# Editing a minibinder against GrdX

The target is the GrdX protein from Dethiosulfovibrio.

Target sequence: MIVVTNNEKTRDSLPMAQWVDGTALDVLDEVESMLRTGYGLVSAPLSANNRLNRSPYRSIILGKQGTWSGDDLELVDKARAFLKSQRIVQDSSADVDYRWIDADLAKTAWDEGMKLGLQRRDPKGAPHE

Starting binder sequence: QTLFQKVRKEELKLEKEYENDPEKLVEAGQRIVEKYGAVPEREYNPGESPRNYVAELSANFLP

In silico complex, binder last:
């Protein structure tokens, strides 16, 4: 597994990072590039909580697979469209908290992904309970 | 210390305490956000990460 991130806390707290010196949109662009080389999504590129989706920070976990998936690319396209339609939070007093929660959620997703023994799930075969 | 930080600190204690009891963790997380004057905006869906759900509840206190 590797985390694609523009968040220094996430980069420094996880064992394998692809650093993105840029915006949350730049993170999505790097994720798309890596998906096309055979990576797959381990964590979702959008949160159910829209405050998190407007964060200046984004950390997305990828797993290795033999081929890329069109479904994962569709999820990234939806995330990009959402970010372009929204205003990223610019409140500097909240920046520390947004940076912190992004890293915390990335650690949770990383730990859960490690428990699943990550190879990327086959796009046509969902894991059974 | 921001309100988010206070809430998240309490949530982290519960995640450790209920590490092996996802139903109790979810309920306790909902009660924390209610204690600080918010309403959980969505229900927990079985099969999702309970730690992720609880952390998302604290995001309601971000500006």
């Amino acid at each position: 597994m590797i985390v694609v991130t523009n968040n220094e806390k996430t980069r420094d707290s996880l064992p394998m990072a692809q650093w993105v010196d840029g915006t949350a949109l730049d993170v999505l662009d790097e994720v798309e590039s890596m998906l096309r080389t055979g990576y797959g999504l381990v964590s979702a590129p959008l949160s159910a909580n829209n405050r998190l989706n407007r964060s200046p920070y984004r950390s997305i976990i990828l797993g290795k697979q033999g081929t890329w998936s069109g479904d994962d690319l569709e999820l990234v396209d939806k995330a990009r469209a959402f970010l372009k339609s929204q205003r990223i939070v610019q409140d500097s007093s909240a920046d520390v908290d947004y940076r912190w929660i992004d890293a915390d959620l990335a650690k949770t997703a990383w730990d859960e992904g490690m428990k699943l023994g990550l190879q990327r799930r086959d796009p046509k075969g969902a894991p059974h309970e | 210390q921001t309100l988010f930080q206070k809430v998240r600190k309490e949530e982290l204690k519960l995640e450790k305490e209920y590490e092996n009891d996802p139903e109790k963790l979810v309920e306790a997380g909902q009660r924390i956000v209610e204690k600080y004057g918010a309403v959980p905006e969505r229900e927990y869906n079985p099969g999702e990460s309970p730690r992720n759900y609880v952390a998302e509840l604290s995001a309601n206190f971000l500006p």

All structures and effects described here are predicted by computation, and none has been checked in the laboratory.

## Mutant 1

What happens when the binder receives two loop edits, Ser49→Lys and Pro63→Phe?

The pair is predicted to weaken binding greatly, so the starting design remains the baseline. Originally, Ser49 hydrogen-bonds to the target's Glu112, while Pro63 rests against target Ala94 and makes a backbone hydrogen bond to Tyr98. The mutant cannot be placed reliably on the target, and either edit could be responsible.

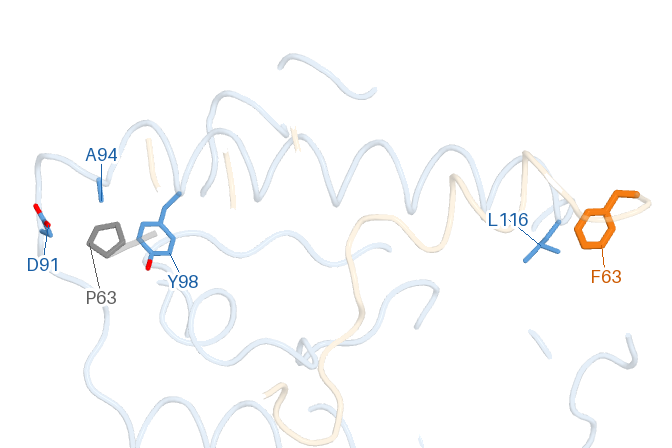
Pro63→Phe, with the mutant laid onto the earlier pose, showing the old side chain in gray, the new in orange, and target Asp91, Ala94, Tyr98 and Leu116 in blue. The close-ups each come from a single predicted structure, whose polar contacts are dashed; the discussion ignores those that don't recur across predictions.

## Mutant 2

How does Leu12→Ile, in the binder's first helix, affect binding?

Predicted binding is essentially unchanged, and the baseline stays. Both residues lie against the target's Trp100. They are equally large and hydrophobic, so the shifted branch point probably matters little.

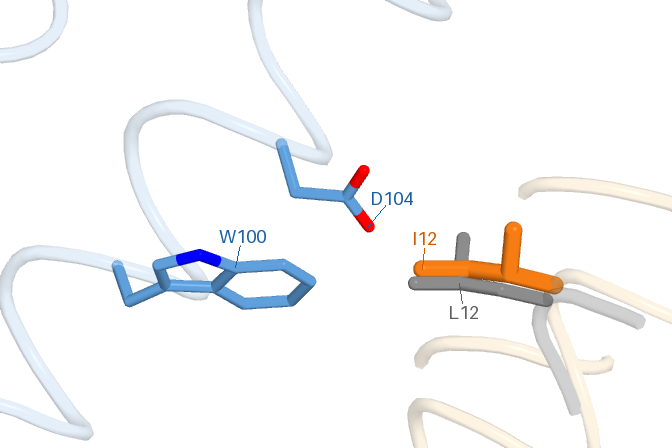
Leu12→Ile beside target Trp100 and Asp104.

## Mutant 3

What comes of combining Asn52→Thr and Ala59→Val in the binder's third helix?

Together they are predicted to leave binding about level, and neither is kept. Thr52, like the asparagine, only grazes the target's Leu105 and Thr108, though it also brushes Glu112. Val59 extends alanine's contact with target Leu52 to Asn49 and Arg51, with no net gain for the pair.

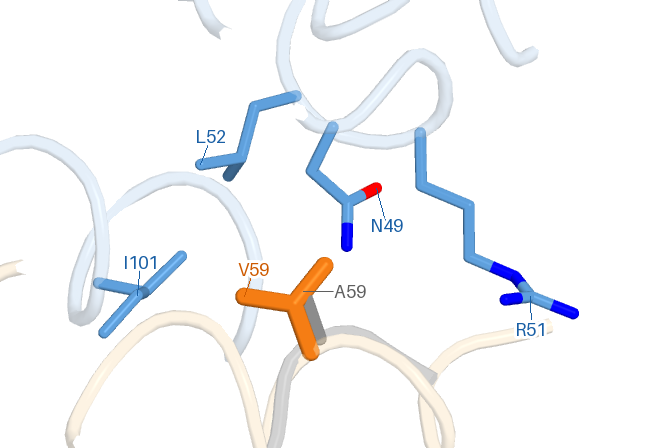
Ala59→Val with target Asn49, Arg51, Leu52 and Ile101.

## Mutant 4

Does it matter if the binder's third helix takes Arg51→Lys?

This edit is predicted to strengthen binding, and the mutant becomes the baseline. Lysine keeps the positive charge and leans on the target's Thr108, just as arginine does. The contacts do not explain the gain.

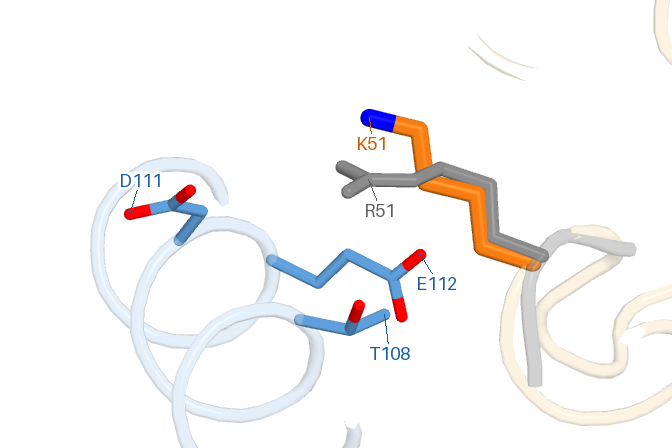
Arg51→Lys near target Thr108, Asp111 and Glu112.

## Mutant 5

How does the binder fare with Val39→Lys in a loop and Ala55→Gln in the third helix?

The combination is predicted to boost binding, and both edits enter the baseline. Position 39 has no lasting contact with the target in either form. Ala55 meets target Leu105, whereas the longer, polar Gln55 also reaches Asp104 and hydrogen-bonds to Thr108. Binder Asn52 settles against Thr108 too, while binder Arg42 leaves target Ala48.

Glutamine looks the likelier contributor, but this mutant cannot separate the two edits.

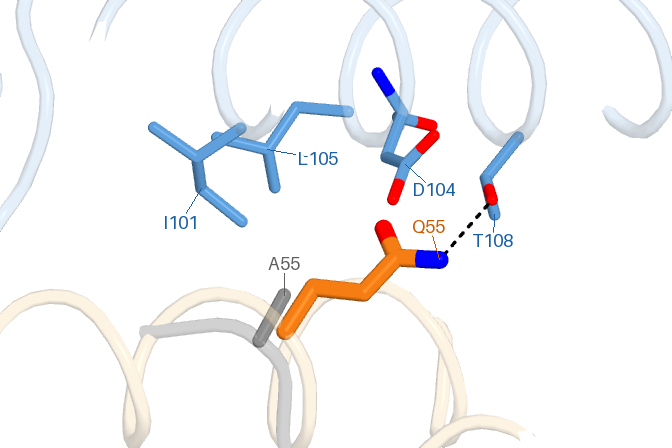
Ala55→Gln among target Ile101, Asp104, Leu105 and Thr108.

## Mutant 6

What is the effect of Asn52→Val in the binder's third helix together with Leu62→Val in its tail?

Binding is predicted to diminish sharply, and both edits are discarded. In the baseline, Asn52 hydrogen-bonds to the backbone of target Leu105 and contacts Leu105 and Thr108. Valine has no polar side-chain group and retains only the Thr108 contact.

Val62 preserves leucine's contacts with target Arg51, Asp97 and Tyr98, but neighboring Pro63 no longer nestles against Tyr98. Either the missing hydrogen bond or a looser tail might account for the loss.

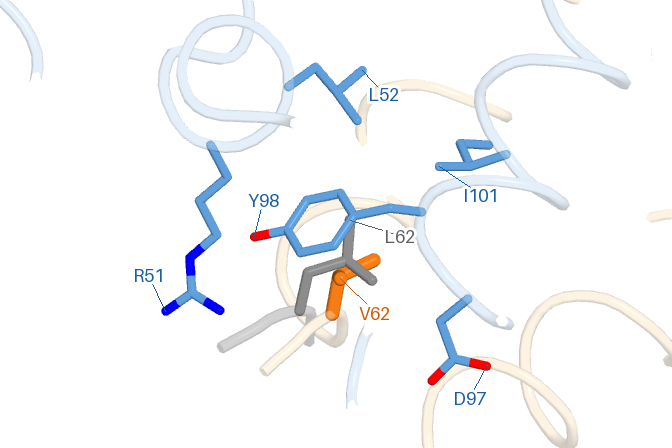
Leu62→Val with target Arg51, Leu52, Asp97, Tyr98 and Ile101.

## Mutant 7

What does Gln1→Ser do at the binder's N-terminus?

It makes no appreciable difference to predicted binding, so the baseline stands. Neither residue engages the target consistently. A backbone hydrogen bond between binder Glu56 and target Asn49 disappears at no evident cost.

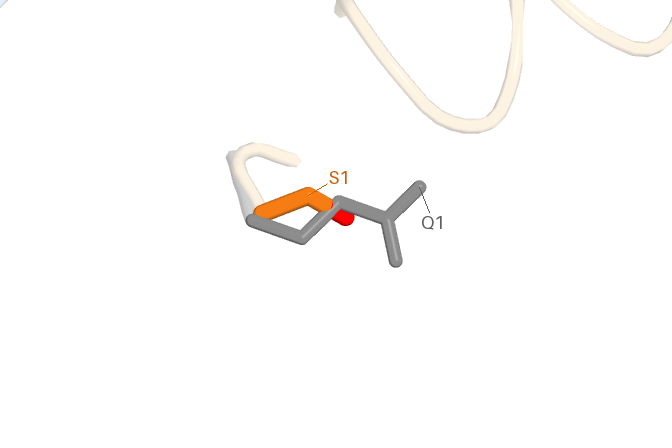
Gln1→Ser, with no target residue near enough to be drawn.

## Mutant 8

How does the binder's first helix respond to Leu12→Met?

Methionine is predicted to weaken binding and is not adopted. Like leucine in this baseline, it only skims the target's Trp100, and binder Gln55 even gains a hydrogen bond to the backbone of target Asp104. The contacts leave the loss unexplained. Since isoleucine is tolerated, a branched side chain may support the binder's own fold better than a flexible, linear one.

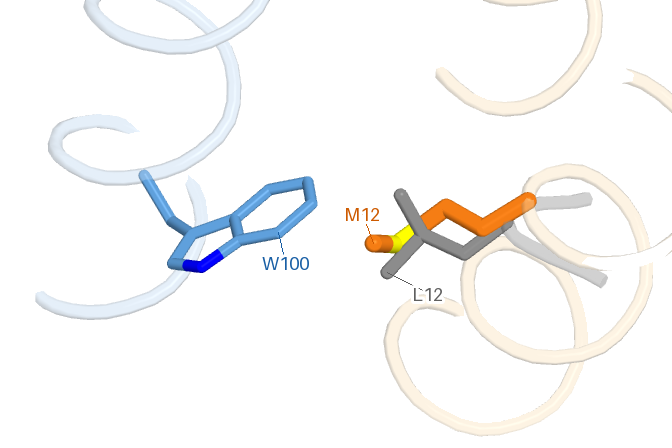
Leu12→Met beside target Trp100.

## Mutant 9

What follows from Glu41→Gln, which removes a negative charge from a binder loop?

Predicted binding holds steady, and the baseline keeps its glutamate. Glu41 lightly touches the target's Asn49, and Gln41 brushes both Ala48 and Asn49. The charge seems unimportant at this marginal contact.

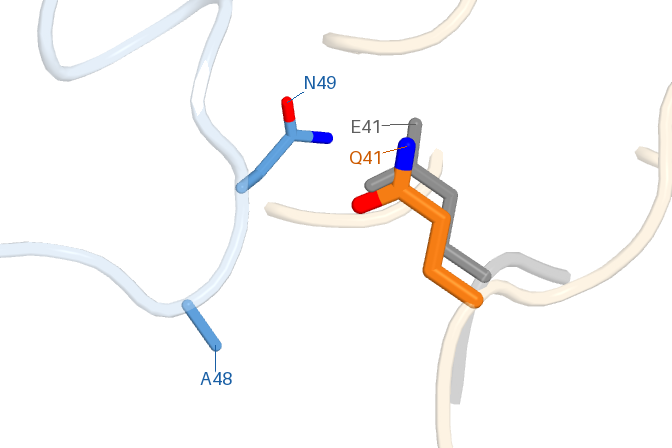
Glu41→Gln near target Ala48 and Asn49.

## Mutant 10

What happens with Glu56→Tyr in the binder's third helix?

The edit is predicted to weaken binding severely and is dropped. Tyrosine retains the backbone hydrogen bond to the target's Asn49, but trades glutamate's snug fit against that residue for contact with target Leu52. Binder Ser49 also loses its hydrogen bond to target Glu112, although the two still touch. A bulky ring may suit the polar surroundings of Asn49 less well than a slender, charged side chain.

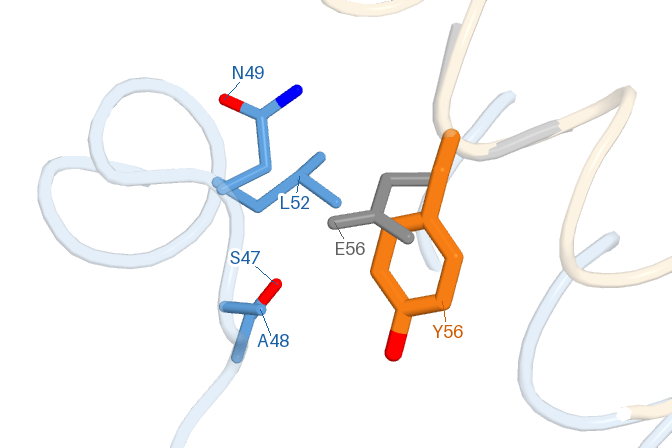
Glu56→Tyr with target Ser47, Ala48, Asn49 and Leu52.

## Mutant 11

What results from pairing Phe4→Asp in the binder's first helix with Asn52→Trp in its third?

A large drop in binding is predicted, and the baseline is retained. The mutant has no dependable modelled position on the target. Phe4 ordinarily sits against target Asp97, Trp100 and Ile101, where aspartate would remove a hydrophobic ring and bring like charges together. Tryptophan may be too large for the spot where Asn52 bonds to the backbone of target Leu105. Their separate effects are unknown.

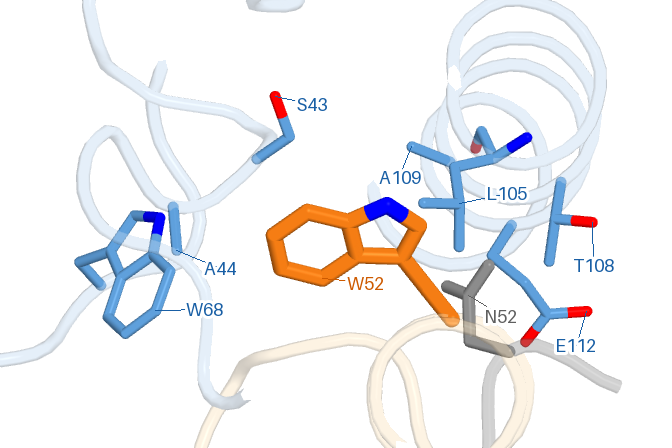
Asn52→Trp amid target Ser43, Ala44, Trp68, Leu105, Thr108, Ala109 and Glu112.

## Mutant 12

How does Gln55→Leu, in the binder's third helix, compare with the baseline?

Leucine is predicted to diminish binding, so glutamine stays. Leu55 still contacts the target's Asp104 and Leu105 but cannot make the side-chain hydrogen bond to Thr108. Binder Lys51 and Asn52 also lose their close contact with Thr108, and binder Ser49 its bond to target Glu112. The glutamine amide therefore seems to help hold this helix in place, consistent with mutant 5.

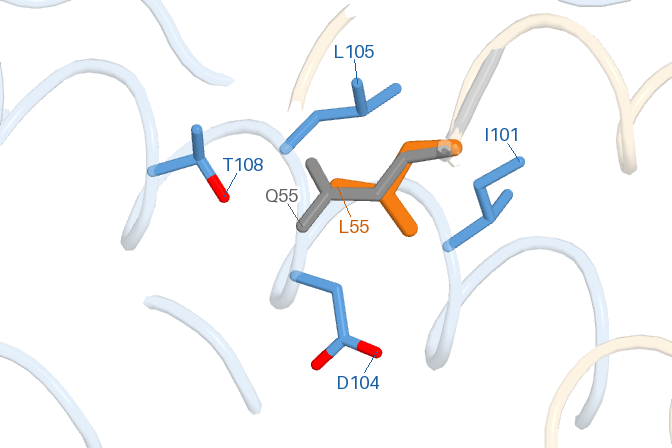
Gln55→Leu among target Ile101, Asp104, Leu105 and Thr108.

## Mutant 13

What do Lys51→Ser and Asn60→Tyr do together in the binder's third helix?

The pair is predicted to neither boost nor diminish binding appreciably, and is not carried forward. Ser51 has only a faint contact with target Thr108, where lysine fits closely. Tyr60 grazes target Asn49 and Arg51, without the backbone hydrogen bond that Asn60 makes to Arg51. Binder Ser49 loses its bond to target Glu112 as well. These interactions may be dispensable, or the edits may offset each other.

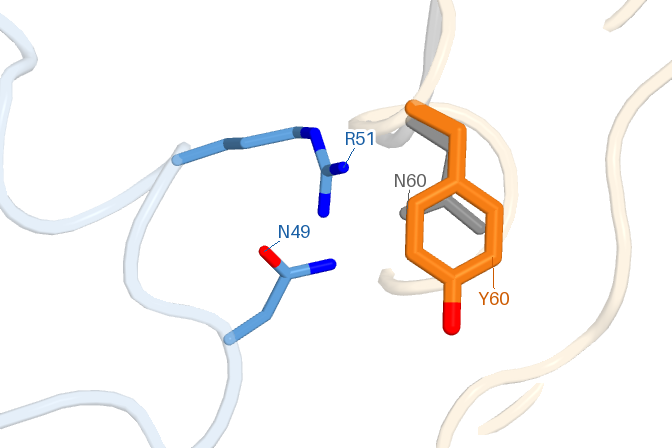
Asn60→Tyr beside target Asn49 and Arg51.

## Mutant 14

What is the result of Ser58→Leu in the binder's third helix?

Binding is predicted to strengthen, making this mutant the baseline. Both serine and leucine merely skim the target's Ile101, so the benefit is probably indirect. Binder Leu62 now rests on Ile101, Ala59 gains a backbone hydrogen bond to target Arg51, and Thr2 draws against target Asp97. Meanwhile, binder Phe4 and Gln5 lose close contact with target Trp100.

Leucine favors helices more than serine does and may steady this part of the binder.

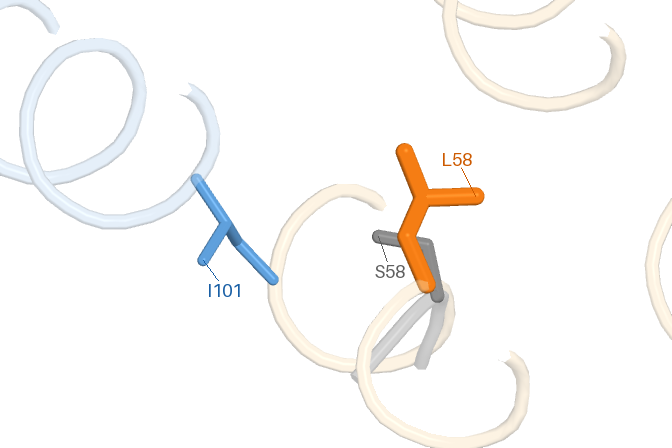
Ser58→Leu near target Ile101.

## Mutant 15

How does the binder fare with Phe4→Lys in its first helix?

This edit is predicted to diminish binding drastically, and phenylalanine is kept. Phe4 lies against the target's Asp97 and Ile101. Lysine forms a salt bridge with Asp97 and contacts Trp100, but leaves Ile101. The binder shifts, with Thr2 and Gln5 losing their hydrogen bonds to Asp97 and Glu41 moving against target Ala48 and Asn50. A new salt bridge apparently cannot replace the ring's hydrophobic fit.

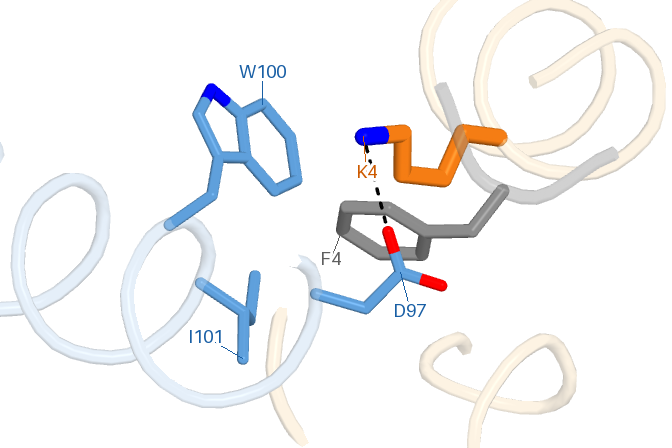
Phe4→Lys with target Asp97, Trp100 and Ile101.

## Mutant 16

What does Ala59→Phe do in the binder's third helix?

It is predicted to weaken binding substantially, leaving the baseline in place. Alanine tucks against target Leu52 and makes a backbone hydrogen bond to Arg51. Phenylalanine reaches Ile101 as well as Leu52, but the bond switches to target Asn49 and the binder is displaced. Binder Gln5 loses its bond to target Asp97, and binder Arg8 comes away from target Trp100. Valine is tolerated in mutant 3, which suggests room for modest growth but not for a ring.

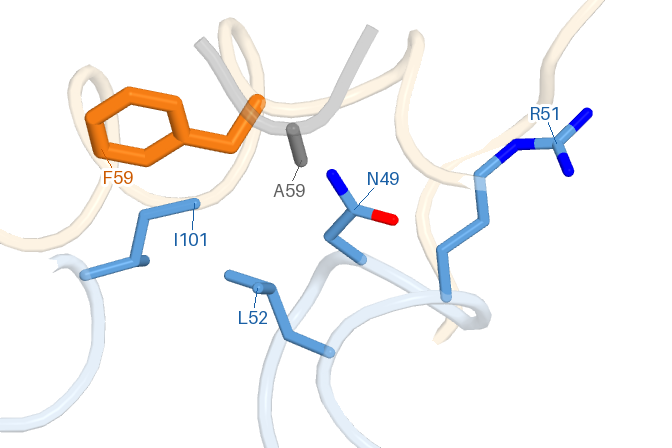
Ala59→Phe with target Asn49, Arg51, Leu52 and Ile101.

## Mutant 17

What happens when Phe4→Ser in the binder's first helix accompanies Glu41→Met in a loop?

Together they are predicted to diminish binding markedly, and neither is adopted. Ser4 hydrogen-bonds to target Asp104 but gives up the ring's contacts with Asp97 and Ile101. Met41 exchanges glutamate's bond to target Asn49 for a backbone-to-backbone bond with Ala48 and contacts with Ala48, Asn50 and Phe82.

The binder moves, and its Thr2 and Gln5 lose their bonds to target Asp97. The resemblance to mutant 15 points to the missing phenylalanine, though methionine may contribute.

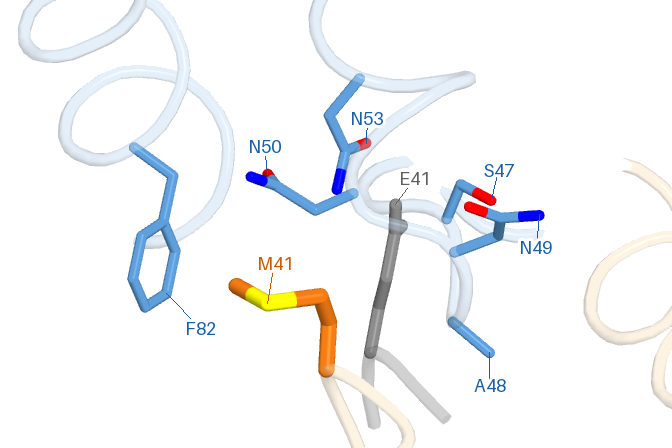
Glu41→Met, with the old binder laid onto the new pose, beside target Ser47, Ala48, Asn49, Asn50, Asn53 and Phe82.

## What GrdX wants from a binder

The best design is mutant 14, which carries Val39→Lys, Arg51→Lys, Ala55→Gln and Ser58→Leu. It is predicted to bind far more strongly than the starting design, with a confidently modelled interface.

Final binder sequence: QTLFQKVRKEELKLEKEYENDPEKLVEAGQRIVEKYGAKPEREYNPGESPKNYVQELLANFLP

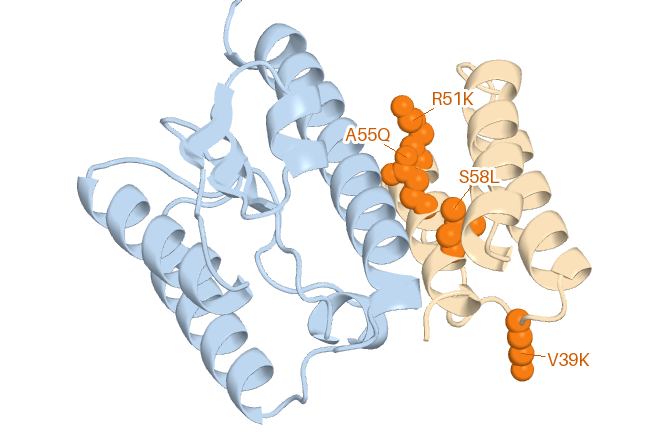
The final complex, with the target in pale blue, the binder in pale orange and the side chains that differ from the start as orange spheres.

Near the binder's N-terminus, the predictions favor hydrophobic Phe4 against target Ile101 and Asp97, flanked by Thr2 and Gln5 as hydrogen-bond partners for Asp97. Binder Arg8 lies along target Trp100 and forms a salt bridge with Asp104. Position 12 does best with a branched hydrophobic residue.

In the third helix, they favor Gln55 bonding to target Thr108, lysine over arginine at 51, leucine over serine at 58, and a small residue at 59 against target Leu52. Glu56 is worth retaining, as is, less certainly, Asn52. The tail's Leu62 and Pro63 cover target Tyr98, though neither is edited alone.

The predictions argue against charged or polar replacements for Phe4, aromatic rings at 56 or 59, and loss of the hydrogen-bonding amide at 55. New contacts are unlikely to pay off when they pull the binder away from the target's Asp97.